# Fitting a nanobody to a bacterial PocR domain

The target, a bacterial PocR domain-containing protein, poses a mixed chemical problem. Its helices offer aromatic and aliphatic side chains that favor burial, while nearby acidic groups and strand backbone need polar partners if they are to give up water. A nanobody (VHH) must satisfy both with its binding loops, the CDRs. All structures and binding effects described here are inferred by computation, not observed.

Target sequence: MELTDILSKEEWKQLAEEIYEKFGINGGVNDKQGLIVAFSSKWANEFCPKIKGGEQSRTICATAHQYLLKEAQEKKEAAIGECDVGFSKFVVPIFYKGEFLGTAGGCGFLEEDGEVDTFYMAKVLNLNEKEIEGKLAQIKKLSPSELKEAIEYVKKRIEQILQAYKS

Starting nanobody: QVQLVESGGGLVQVGGSLRLSCVVSGSFSPDNPIGWYRQAPGKRREMVADIMPFGFLLYAGSVKGRFTISRDNAKKTSYLQMNNVKPEDTGVYYCRLHISRSYWGQGTQVTVSS

This is the structural model for those sequences.
């Protein structure tokens, strides 16, 4: 069973957009292989589109997702972590009748004690560190309570979507 | 489940050499970043050297040309070869492995004496 049996890609994109609109973070829905089903139209910061748009650097995003997807699937719980450049990410697993179908979540923000790896980002994006340092204040930070709220929002929306499909 | 154990710290003379080792227990990939950070008294922890994906080796400017980071994937070990050490290299050296989050070792003290 696939996520697109439950909602269209356009309908899943509404959830991704809600995540961005409510929390200011990149919103995403991915299938059980980790492939993008939907992603928010706007970005939490100016660095993520450059990382995700690069042929080699997009692997940073994919690798982070694969580790969190495995954790969320195994624990049947939301998983929180960081990509290699230091942006935080969370995923909420989607299970229907015991079958893992994929995840919904957000990324591109920092937790209170999080920081970007300016050395690595500079190398990956071919920028100098001064360019990055001057823009660090623009990166969205979520408090522990805001992060918890975002995770709970996504969990509730998934529950509503699956309940409507059953009915 | 991932644990890191540093060794090789101690007292070293200015201009001398020391090799730090970090043994990783648990599963990890050659593509997972592994590196060394240090913290001197009254200073923030700073990156010293990192092995990153895509063949990048990163060095802090203060150690470039003097320190060499390497890894032996079969032994699950990262090494920091410290050559021509200076007094400013004194501090606690931490191994870091990143797998969706950072894992840190306990730290090993390096003291550079004249």

Residues are numbered sequentially along each chain, not by an antibody scheme. Initially, the nanobody's CDR2 lies against the target's Phe119, Tyr120 and Lys123, while CDR3 meets Tyr67, Leu68, Glu71 and the stretch from Ile80 to Asp84. Every substitution is made in the nanobody, on the best design so far, called the template.

## 1. Leu58Tyr

Leu58 in CDR2 rests against the target's Phe119, Tyr120 and Lys123. With tyrosine in its place, predicted binding is much weaker, and no reliable pose emerges. The long, rigid phenol may not fit among these side chains. The starting sequence remains the template.

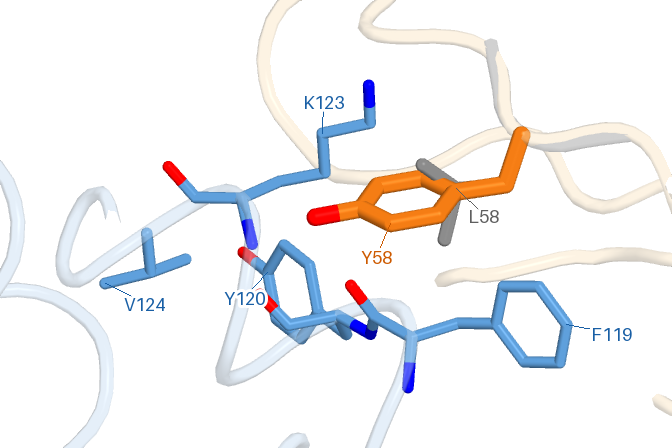
Leu58Tyr overlaid on the template's pose near target Phe119, Tyr120 and Lys123, with the old side chain gray, the new one orange and target residues blue. These views use one predicted model apiece and draw its polar contacts as dashes; the text goes by what most predictions agree on, which may be fewer bonds.

## 2. Met52Ala and Phe56Arg

In CDR2, Met52 touches the target's Tyr120, and Phe56 lies along its Lys123. The design is expected to be a much weaker binder and is dropped. Its placement is uncertain. Arginine could bring positive charge too near Lys123, and alanine offers less nonpolar surface, but their effects cannot be separated.

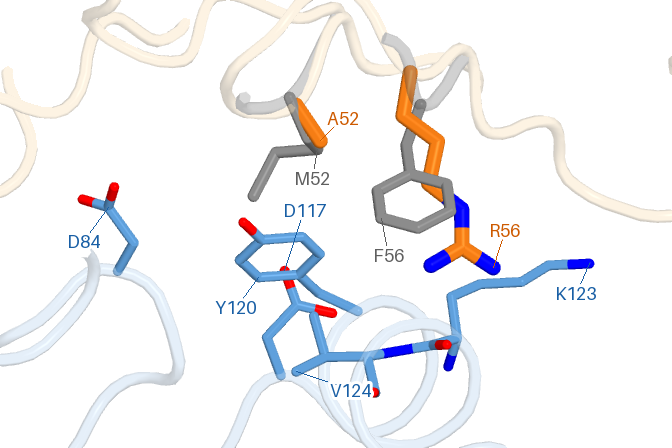
Met52Ala and Phe56Arg overlaid on the template's pose near target Asp117, Tyr120 and Lys123.

## 3. Arg101Ser

Arg101 in CDR3 forms a salt bridge with the target's Glu71 and a hydrogen bond to the backbone of its Ile80. Serine sharply reduces predicted binding, leaving no dependable pose. Short and neutral, it probably cannot replace either interaction, and the template keeps arginine.

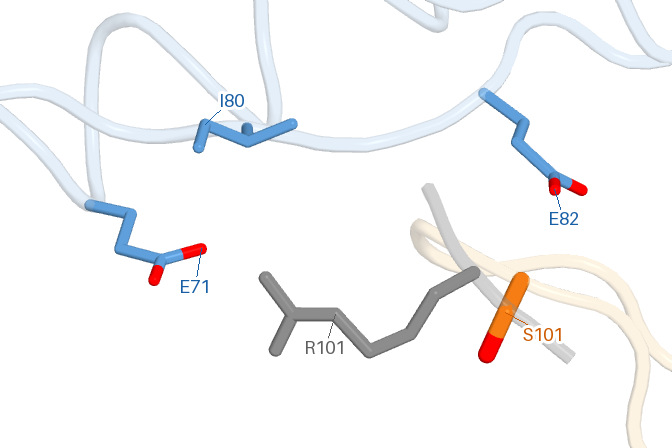
Arg101Ser with target Glu71, Ile80 and Glu82.

## 4. Phe54Gly and Leu58His

Phe54 in CDR2 contacts the target's Gln56, Thr59 and Ile60, while Leu58 meets Phe119, Tyr120 and Lys123. Predicted binding is stronger, and this design becomes the template.

Gly54 makes no lasting contact, and His58 touches only Phe119. That target ring also gains the nanobody's Phe56 as a neighbor and loses framework Met47. A better arrangement around Phe119 may outweigh the lost contacts, though neither substitution can be credited alone.

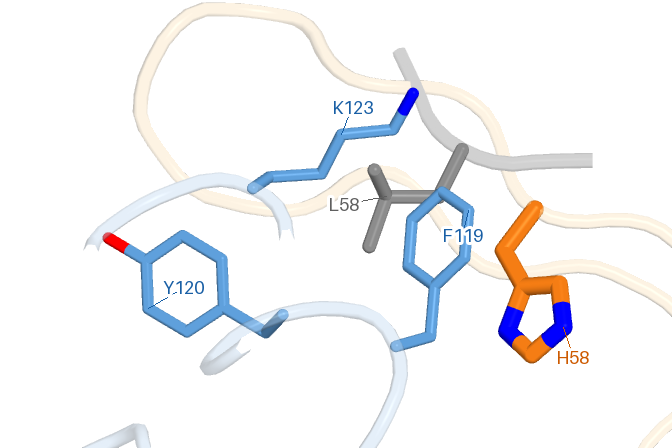
Leu58His with target Phe119, Tyr120 and Lys123.

## 5. His98Gly and Ser100His

In CDR3, His98 lies against the target's Glu82 and Asp84 and hydrogen-bonds to the Glu82 backbone. Ser100 touches target Leu68 and pairs backbone to backbone with Glu82. Predicted binding is far weaker, with no trustworthy pose, so the template stands. Glycine removes a hydrogen-bonding ring, and histidine at 100 may crowd the backbone pairing; either could be responsible.

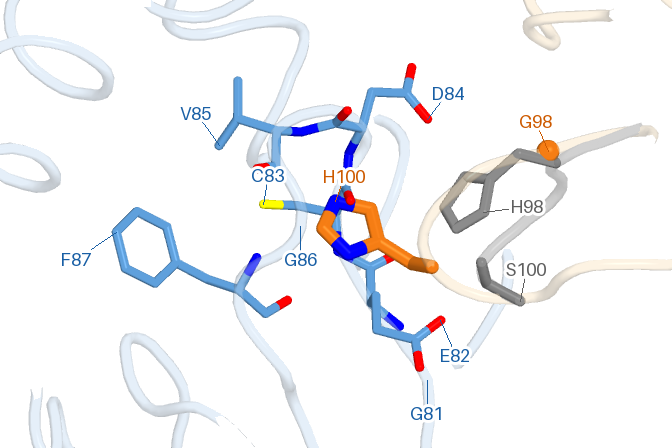
His98Gly and Ser100His overlaid on the template's pose beside target Gly81 to Phe87.

## 6. Asn32Asp and Ser100Gly

Asn32 in CDR1 hydrogen-bonds to the target's Tyr67, and Ser100 contacts Leu68 and the Glu82 backbone. Predicted binding is essentially unchanged, and neither substitution is kept.

Asp32 has no stable partner. Gly100 loses Leu68 but retains the backbone bond, which needs no side chain. The nanobody's Tyr103 now touches and hydrogen-bonds to Tyr67, and His98 reaches the backbone of target Cys83, perhaps offsetting the losses.

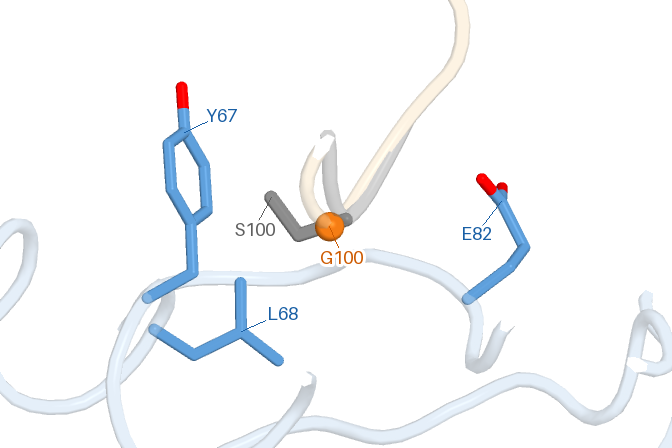
Ser100Gly with target Tyr67, Leu68 and Glu82.

## 7. Met52Leu and Ile99Leu

Met52 sits against the target's Tyr120, and Ile99 in CDR3 against its Tyr67. The double leucine design is expected to be a stronger binder and takes over as the template.

Leu52 spans Phe119 and Tyr120, while the nanobody's Phe56 gives up Phe119. Leu99 still meets Tyr67. Leucine is less flexible than methionine and branches farther out than isoleucine, so either substitution could give a better fit against the aromatic rings.

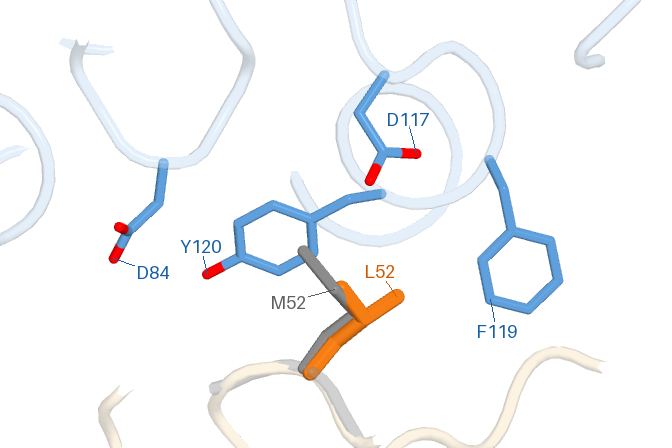
Met52Leu with target Asp117, Phe119 and Tyr120.

## 8. Pro53Ile and Ser100Asn

Pro53 in CDR2 touches the target's Tyr120. Ser100 now contacts both Tyr67 and Leu68, alongside its backbone bond to Glu82. Predicted binding is greatly reduced, the pose is unresolved, and the pair is discarded. Losing proline may loosen CDR2, or asparagine may be too large at 100, as histidine may have been.

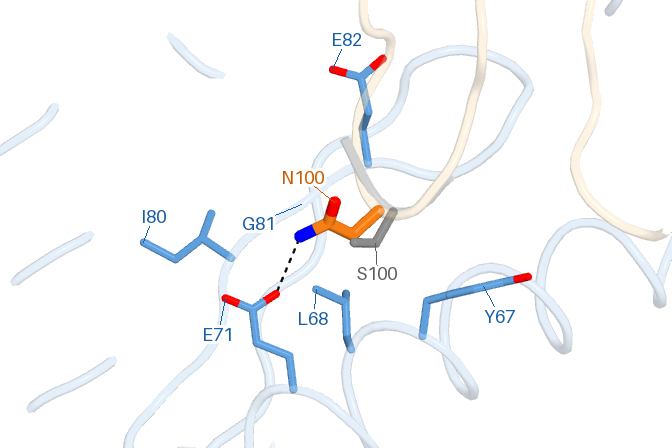
Ser100Asn with target Tyr67, Leu68, Glu71 and Glu82.

## 9. His58Leu and His98Phe

His58 contacts the target's Phe119, while His98 lies against Glu82 and Asp84 and bonds to the Glu82 backbone. This design is expected to be a far weaker binder, with no credible pose, and both histidines stay. Phenylalanine cannot make the side-chain hydrogen bond at 98, but the substitution at 58 could equally explain the result.

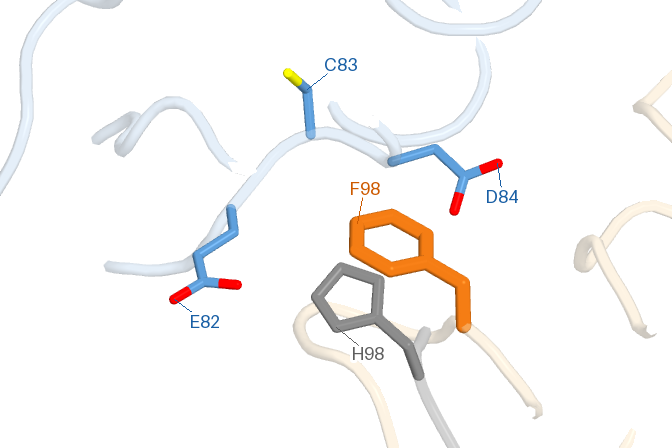
His98Phe with target Glu82, Cys83 and Asp84.

## 10. Pro33Tyr

Pro33 in CDR1 nestles against the target's Asp84. Tyrosine makes predicted binding much weaker, and the nanobody cannot be placed reliably. The large ring may collide with the target, or the loop may need proline's rigidity. The template retains Pro33.

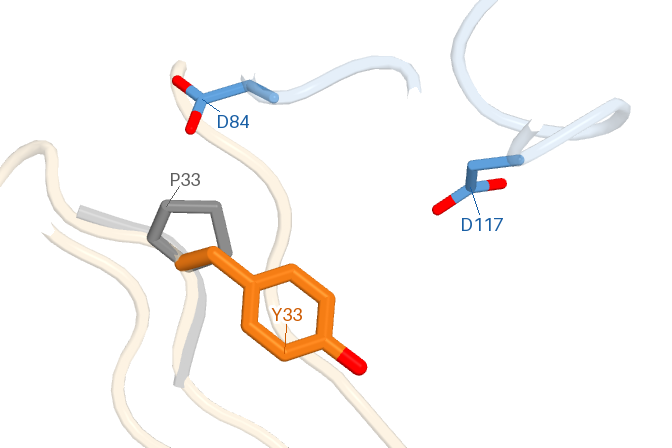
Pro33Tyr overlaid on the template's pose near target Asp84 and Asp117.

## 11. Leu99Tyr

Leu99 leans on the target's Tyr67. With tyrosine, predicted binding is weaker, so leucine stays. Tyr99 still touches Tyr67, and the contacts alone do not explain the decline. A branched aliphatic side chain may simply fit this ring better than another ring does.

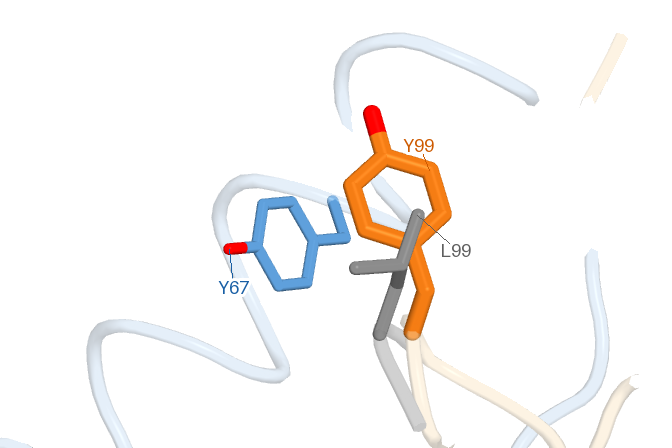
Leu99Tyr with target Tyr67.

## 12. Gly54Phe

Gly54 has no persistent contact with the target. Restoring the original phenylalanine improves predicted binding and gives a new template.

The ring now meets the target's Gln56, Tyr120 and Val124, a shift from its starting position, and the nanobody's Phe56 gains Tyr120. Burying this extra nonpolar surface probably helps. The result also suggests that design 4 gained from His58 despite losing Phe54.

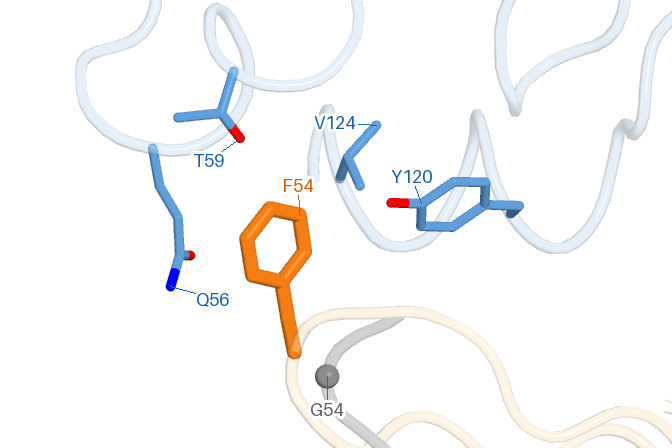
Gly54Phe with target Gln56, Thr59, Tyr120 and Val124.

## 13. Phe54Met and Phe56Trp

Phe54 contacts the target's Gln56, Tyr120 and Val124, and Phe56 contacts Tyr120 and Lys123. Predicted binding is reduced, and the template keeps both phenylalanines. Met54 only grazes Gln56, whereas Trp56 preserves its predecessor's partners. Lost packing at 54 is the likelier cause, though tryptophan may contribute.

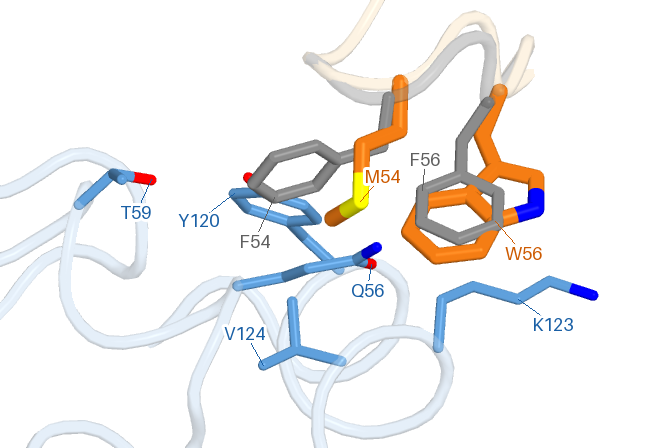
Phe54Met and Phe56Trp with target Gln56, Tyr120, Lys123 and Val124.

## 14. His58Leu

His58, which touches the target's Phe119, reverts to leucine, this time alone. Predicted binding is much weaker, no convincing pose is found, and histidine is retained.

Leucine was compatible with a pose in the starting nanobody, so its effect appears to depend on context, here Leu52 and Leu99. The contacts do not reveal why. This also means that design 9 cannot be blamed specifically on Phe98.

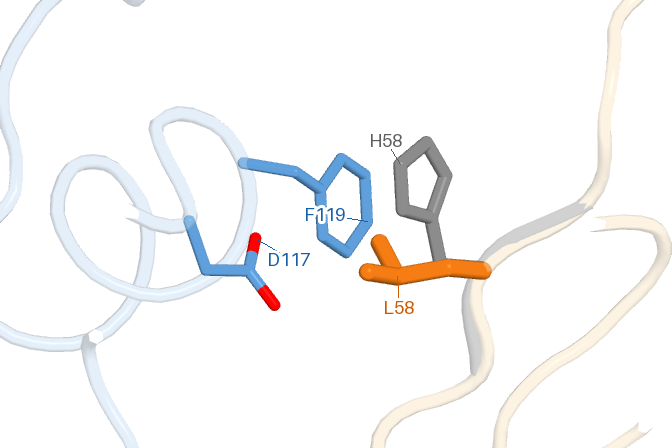
His58Leu overlaid on the template's pose near target Asp117 and Phe119.

## 15. Leu52Gly and Ser100Ala

Leu52 covers the target's Phe119 and Tyr120, while Ser100 meets Tyr67, Leu68 and the Glu82 backbone. Predicted binding stays about the same, so the template is not replaced.

Ala100 keeps serine's contacts, suggesting that the hydroxyl is dispensable. Target Tyr120 loses the nanobody's Phe54 but hydrogen-bonds to the Gly52 backbone, and it also touches and hydrogen-bonds to the nanobody's Asp50. That aspartate no longer sits near the like charge of target Asp117. These polar gains may balance the lost packing.

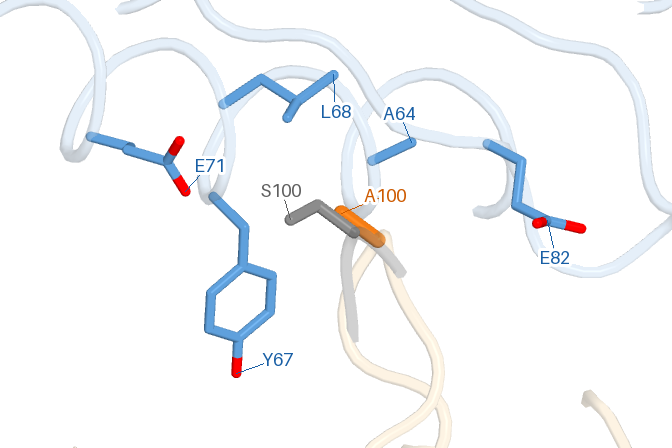
Ser100Ala with target Tyr67, Leu68 and Glu82.

## What this target wants

The best overall is design 12, which differs from the start by Met52Leu, Leu58His and Ile99Leu. Its modelled interface is confident, and its predicted binding is much stronger than the starting nanobody's.

Final nanobody: QVQLVESGGGLVQVGGSLRLSCVVSGSFSPDNPIGWYRQAPGKRREMVADILPFGFLHYAGSVKGRFTISRDNAKKTSYLQMNNVKPEDTGVYYCRLHLSRSYWGQGTQVTVSS

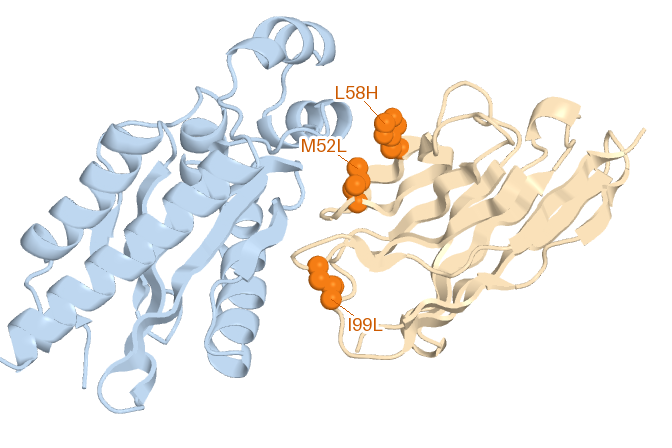
The final complex, with the target pale blue, the nanobody pale orange and side chains that differ from the start as orange spheres.

In CDR2, the predictions favor a largely nonpolar cover for the target's Phe119, Tyr120, Lys123 and Val124, built from Leu52, Pro53, Phe54 and Phe56. The compact ring of His58 completes it beside Phe119. Position 52 has some latitude, since glycine is tolerated in a design with compensating polar contacts.

In CDR3, they favor Arg101 to reach the target's Glu71 and Ile80 backbone, and Leu99 against its Tyr67. A small residue at 100 appears to suit the backbone pairing with Glu82. His98 supplies hydrogen bonds to the target's Glu82 and Cys83 backbone, although neither 98 nor 100 is tested alone. In CDR1, Pro33 is favored beside target Asp84.

The predictions most clearly argue against tyrosine at 33, 58 or 99, serine at 101, glycine at 54, and leucine at 58 in the final context. Paired substitutions suggest, less firmly, avoiding positive charge at 56, larger side chains at 100, and the loss of Pro53 or His98.